The target is the redox-sensing transcriptional repressor Rex from Bacillota.

Target sequence: MSSRERRKDGGIPSGVVTRLPIYLRYLTELRDQGVGRVSSAQLGEALSFTAAQIRSDLSYFGSFGQQGYGYDVDELLMHISRILGLNRTYAMVLVGAGNLGKALASYENFRKRGFEIRAIFDVDEILVGNYHACCVIQPVEELDQYLKENPTDIGIIATPGHVSQDICDVLVANNVPCIWNFSPVHLQVPDEVIVEHIHLTDSLLRLSFRLNEQRHRD

Starting minibinder sequence: SNHMTDPEVRAAARRLLREIARAAAEGDRDALERALAELLEVMAKTNDPSILDEVFKGLGDIFAGTTNEDLAELILEVLVKVLDKGQ

All structures and effects on binding described here are computed predictions, not measurements.

## Step 1: Ala72Gly

One would expect the Ala72Gly variant to bind Rex more tightly than the starting design, the initial reference. Ala72, in binder helix 4, rests against target Tyr107, whereas glycine only grazes it. A gain from removing a methyl group suggests that space is tight here, and that the helix sits more comfortably with no side chain facing the tyrosine. The variant becomes the reference.

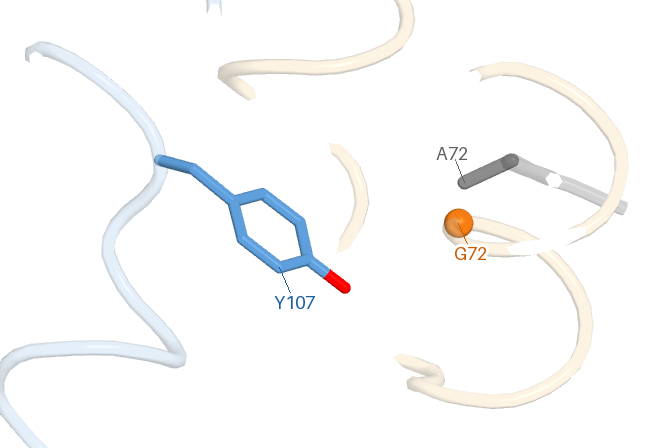
Ala72Gly beside target Tyr107, with the old side chain in gray, the new in orange and target residues in blue. The close-ups each come from a single predicted structure, whose polar contacts are dashed; the text goes by what most predictions agree on, which may be fewer bonds.

## Step 2: Val78Ala

The Val78Ala variant is set against the reference, and its predicted binding is about the same. Neither residue keeps a steady hold on the target from this helix 4 position, which probably explains the tolerance. Elsewhere, binder Glu41 loses contact with target Leu211 at no evident cost. The reference stays.

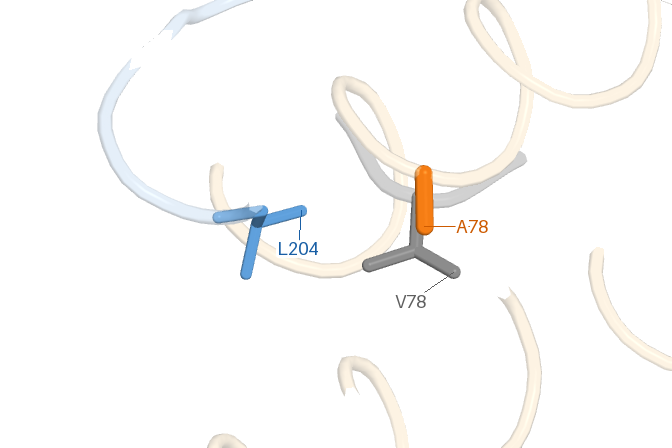
Val78Ala, shown with target Leu204.

## Step 3: Val80Asp

Consider Val80Asp, which is predicted to worsen binding greatly. Val80 in helix 4 lies against target Ile198, and with aspartate the binder can no longer be placed confidently on Rex. The likely cause is the cost of stripping water from a carboxylate against a nonpolar surface. Valine is retained.

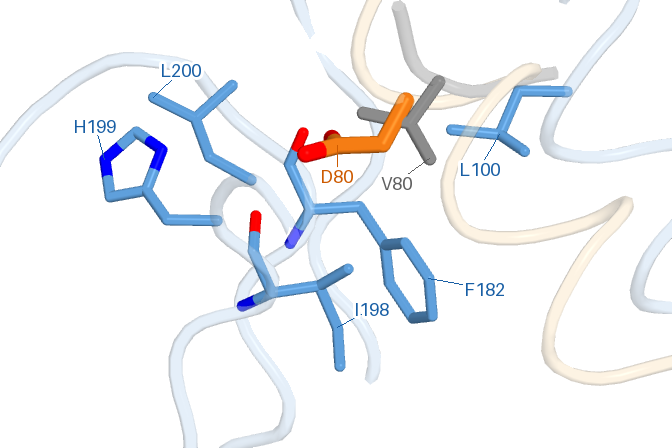
Val80Asp with target Leu100, Phe182, Ile198, His199 and Leu200.

## Step 4: Asn68Tyr

As modelled, Asn68Tyr is a heavy loss for binding. Asn68, in the loop before helix 4, only brushes target Glu29, Tyr107 and Asn109, yet the tyrosine variant has no reliable binding mode. Such light contacts do not explain so large an effect, although the loop may lack room for a ring or depend on a backbone shape that suits asparagine. The mutation is dropped.

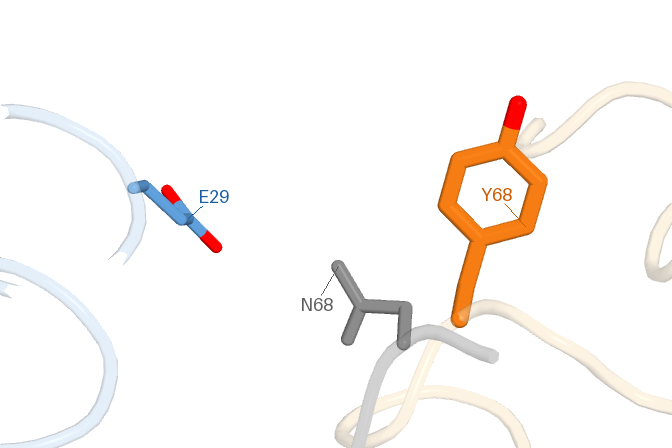
Asn68Tyr, shown with target Glu29.

## Step 5: Leu83Trp

The Leu83Trp variant is expected to bind more tightly than the reference. Near the end of helix 4, leucine contacts only target Leu100. Tryptophan keeps that contact and extends to target Ala158, Thr159 and Ser183, while binder Glu77 gains a hydrogen bond to target Thr201 and contact with Leu204. The site evidently has room for an indole ring, though the wider footprint need not be the cause of the gain. Trp83 joins Gly72 in the reference.

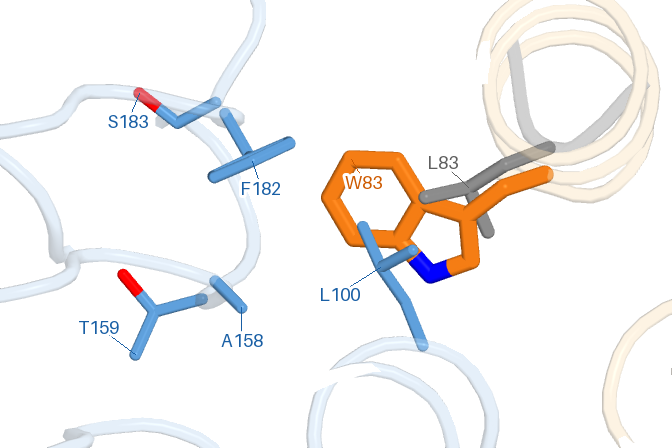
Leu83Trp with target Leu100, Ala158, Thr159, Phe182 and Ser183.

## Step 6: Leu76His

Set against the reference, Leu76His has far inferior predicted binding. Leu76, midway along helix 4, presses on target Phe182, and the histidine variant yields no dependable placement. A polar imidazole is probably a poor substitute for leucine on this hydrophobic patch, where its nitrogens would lack hydrogen-bonding partners. Leucine stays.

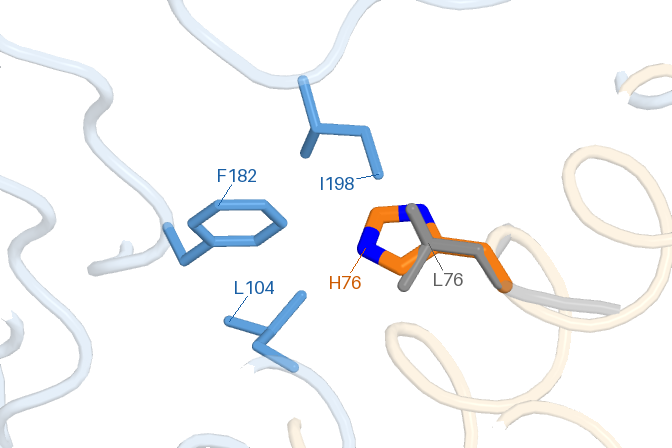
Leu76His laid onto the reference pose, with target Leu104, Phe182 and Ile198.

## Step 7: Glu69Trp

Consider Glu69Trp, which worsens computed binding. At the start of helix 4, Glu69 lies against target Asn109 and forms a salt bridge with Arg113. Tryptophan touches both and adds target Arg25, Tyr107 and Phe110, but cannot pair charges. Binder Thr66 also loses its backbone hydrogen bond to target Asn109, and binder Glu77 lets go of target Thr201. The added surface apparently fails to repay the lost polar interactions, and the reference is unchanged.

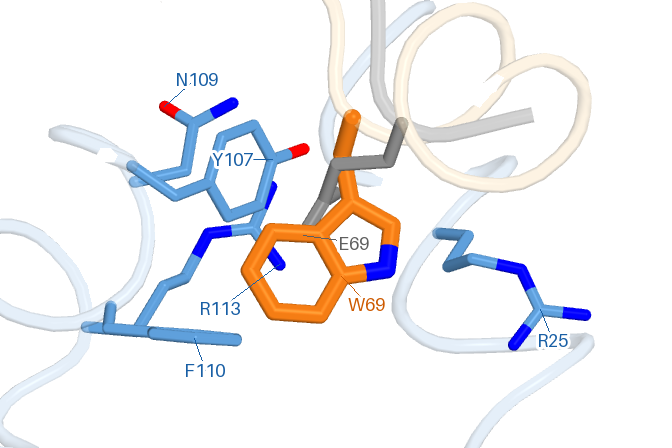
Glu69Trp with target Arg25, Tyr107, Asn109, Phe110 and Arg113.

## Step 8: Leu79Glu

By prediction, Leu79Glu is a loss for binding. Both side chains reach from helix 4 to target Leu100, so the partner does not change. The difference presumably lies in chemistry, since a charged group now sits where two hydrocarbon side chains meet in the reference. Leu79 is kept.

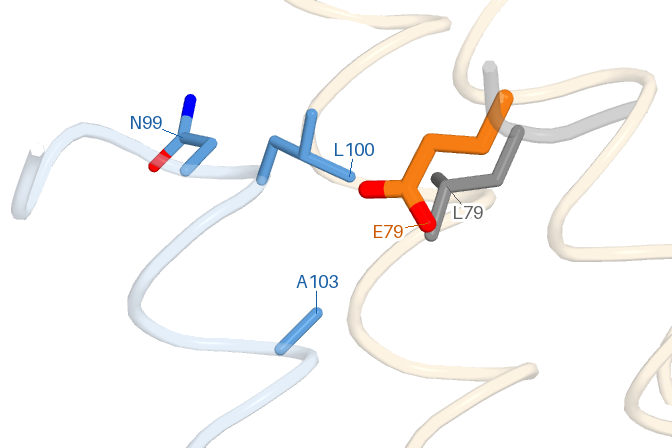
Leu79Glu with target Asn99, Leu100 and Ala103.

## Step 9: Trp83Phe

One would expect the Trp83Phe variant to bind about as tightly as the reference. Phenylalanine keeps target Leu100 but gives up Ala158, Thr159 and Ser183. The links from binder Thr66 to target Asn109 and from binder Glu77 to target Leu204 also lapse. The longer reach of tryptophan thus seems dispensable, but with nothing gained, Trp83 remains.

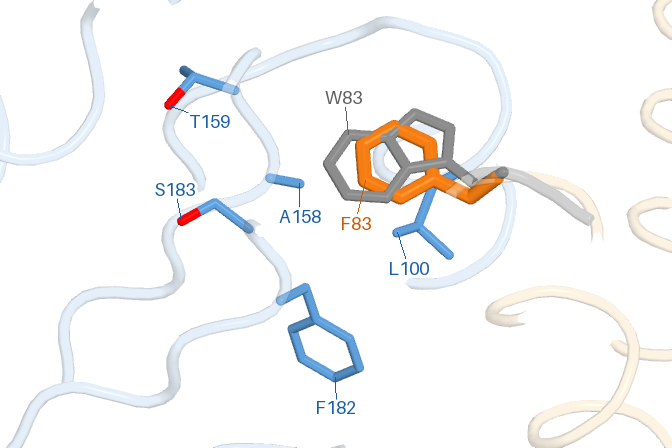
Trp83Phe with target Leu100, Ala158, Thr159, Phe182 and Ser183.

## Step 10: Gln87Met

When Gln87Met is compared with the reference, its modelled binding is essentially indistinguishable. Gln87, the binder's last residue, skims target Pro160. Methionine settles against that proline, while binder Glu77 loses its packing against target Thr201 and Leu204. A contact made by a presumably mobile chain end may be worth little. The mutation is not carried forward.

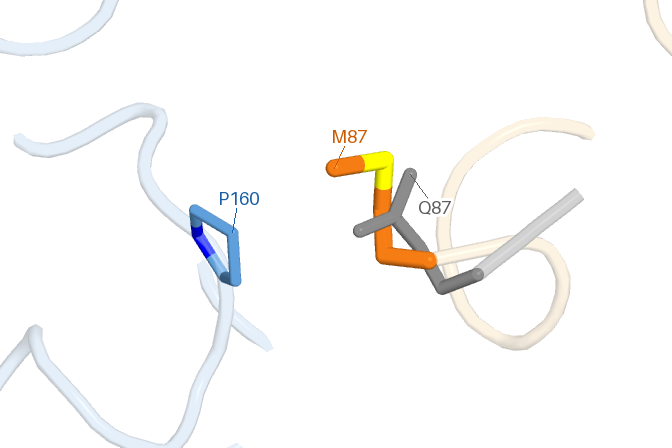
Gln87Met, shown with target Pro160.

## Step 11: Glu77Trp

Take Glu77Trp, which is predicted to weaken binding. Glu77 in helix 4 hydrogen-bonds to target Thr201 and lies against both it and Leu204. Tryptophan trades these for a glancing contact with target Leu200, and the salt bridge between binder Glu73 and target Arg25 disappears. The ring seems to find no pocket that would compensate. Glutamate is retained.

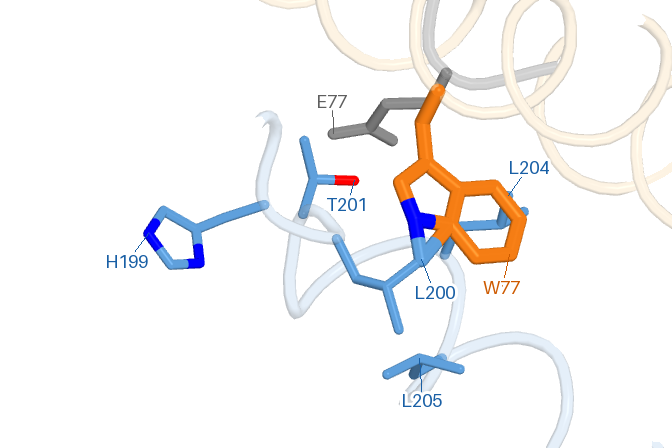
Glu77Trp with target His199, Leu200, Thr201, Leu204 and Leu205.

## Step 12: Trp83Gln

As computed, Trp83Gln is a non-event for binding. Of the tryptophan's partners, glutamine keeps only target Leu100. Binder Glu77 gains contact with target Leu200 and a hydrogen bond to the backbone of Thr201, while binder Leu79 parts from target Leu100. Position 83 therefore appears not to need a ring, and the contacts do not explain why glutamine and phenylalanine match tryptophan when leucine falls short. The reference stands.

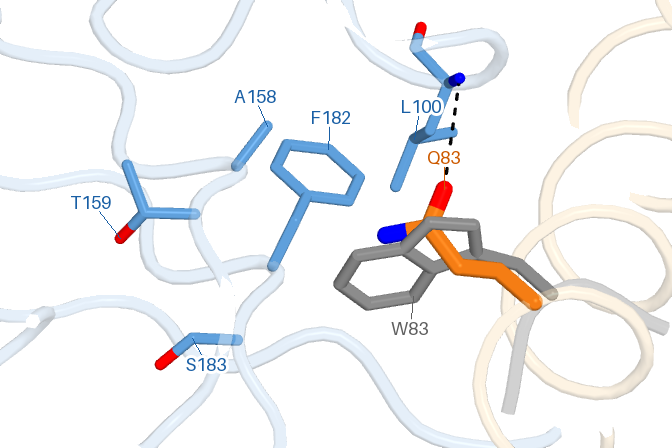
Trp83Gln with target Leu100, Ala158, Thr159, Phe182 and Ser183.

## Step 13: Gly72Phe

The Gly72Phe variant is expected to bind far more weakly than the reference. Glycine makes only slight contact with target Tyr107, and with phenylalanine in its place no confident complex emerges. If even alanine is less favorable here, a benzyl group plausibly holds helix 4 away from the target. Glycine stays.

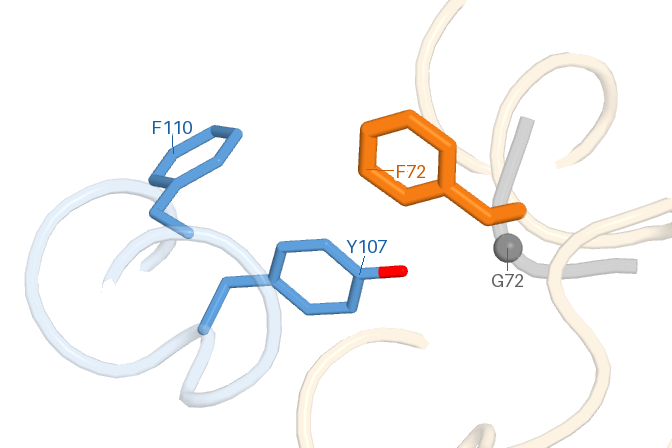
Gly72Phe with target Tyr107 and Phe110.

## Step 14: Gly72Val

Gly72Val is set against the reference, and its predicted binding is inferior. Valine does lie against target Tyr107, but the binder shifts. Binder Phe63 and Ala64 lose target Ala103 and Ser106, respectively, the backbone hydrogen bond of binder Thr66 moves from target Asn109 to Tyr107, and binder Glu77 picks up target Leu200. Alanine, valine and phenylalanine all trail glycine, which points to crowding. Gly72 is kept.

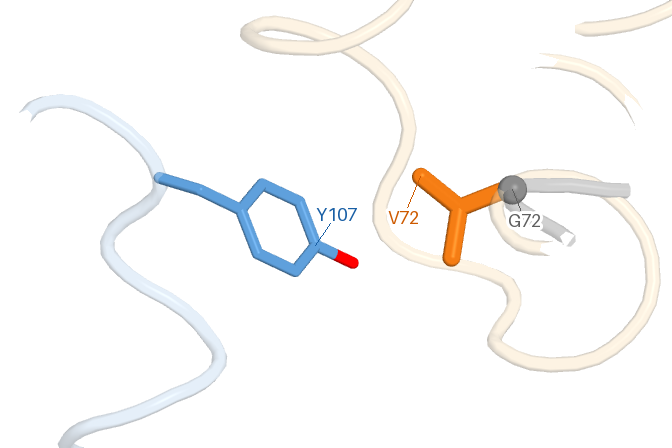
Gly72Val, shown with target Tyr107.

## Step 15: Glu41His

Consider Glu41His, which leaves predicted binding much as it is. Glu41 in helix 2 touches target Leu211, whereas histidine lies against target Arg215 and hydrogen-bonds to it. Binder Glu77 meanwhile loses its hydrogen bond to target Thr201 and its contact with Leu204. These changes may cancel, or each may matter little. The reference keeps Glu41.

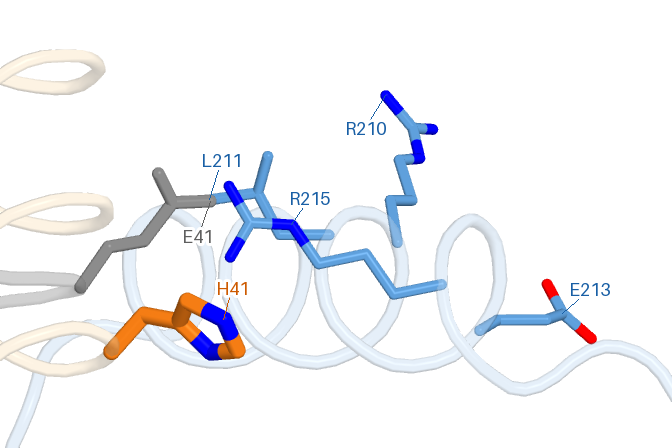
Glu41His with target Arg210, Leu211, Glu213 and Arg215.

## Step 16: Gln87Ile

On the computed evidence, Gln87Ile is neutral for binding. The terminal glutamine's faint contact with target Pro160 gives way to no lasting contact at all, and binder Glu77 exchanges target Thr201 and Leu204 for Leu200. As with methionine, the chain end seems to contribute little, and the mutation is set aside.

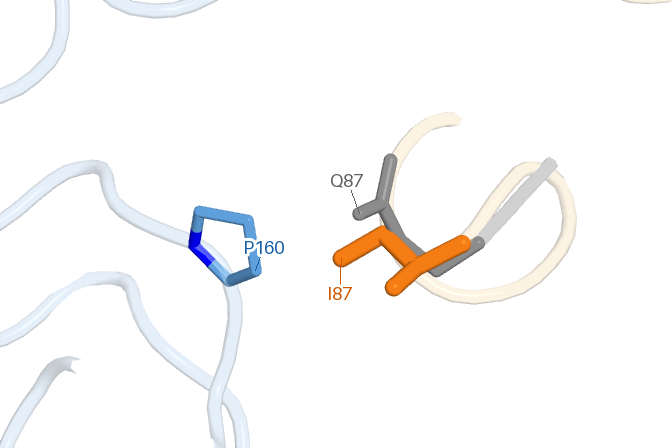
Gln87Ile, shown with target Pro160.

## Step 17: Phe56Gln

One would expect the Phe56Gln variant to bind far more tightly than the reference. Phe56 in helix 3 leans on target Asn99 and Leu100. Glutamine gives up the leucine but stays against Asn99 and forms a hydrogen bond with it. An amide probably suits this spot because it satisfies a polar group that the phenyl ring merely covers. The gain comes although binder Thr66 loses its backbone hydrogen bond to target Asn109, and binder Glu77 its contact with target Leu204. The variant becomes the reference.

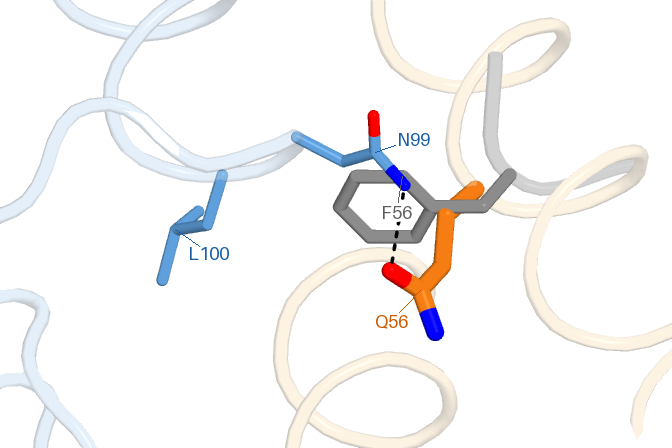
Phe56Gln with target Asn99 and Leu100.

## What Rex asks of a binder

The best design of the series is Phe56Gln + Ala72Gly + Leu83Trp. It has a confidently modelled interface and is predicted to bind far better than the start.

Final sequence: SNHMTDPEVRAAARRLLREIARAAAEGDRDALERALAELLEVMAKTNDPSILDEVQKGLGDIFAGTTNEDLGELILEVLVKVWDKGQ

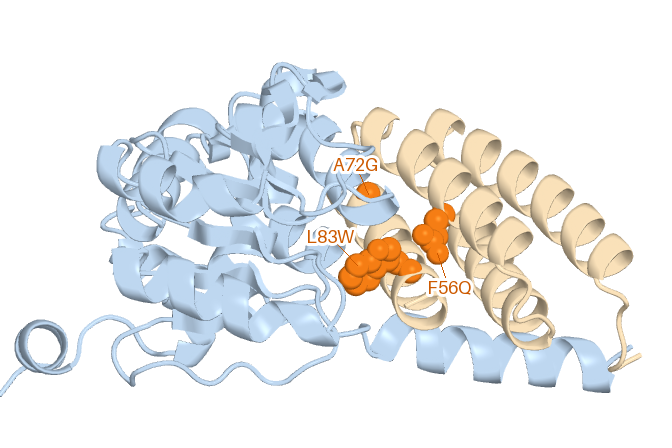
The final complex, with Rex in pale blue, the binder in pale orange and Phe56Gln + Ala72Gly + Leu83Trp as orange spheres.

The predictions favor a nonpolar face on binder helix 4, where Leu76, Leu79 and Val80 together cover target Leu100, Leu104, Phe182 and Ile198. Binder Phe63, never varied, adjoins this patch at target Ala103, Leu104 and Tyr107. Position 72, facing the same tyrosine, does best as glycine. At position 83, tryptophan, phenylalanine and glutamine serve about equally.

Around this core, the predictions favor matched polar groups: glutamine at 56 for target Asn99, asparagine at 68, which hydrogen-bonds to target Glu29 in the final design, and glutamate at 69 for target Arg113. Binder Asp70 and Glu73, also unvaried, pair with target Arg25. Glutamate is preferred to tryptophan at 77, although its contacts come and go, while positions 41, 78 and 87 tolerate the mutations tried.

What the predictions disfavor is polarity or charge on the nonpolar face, bulk at position 72, and large aromatic rings in place of the polar residues at 56, 68, 69 and 77.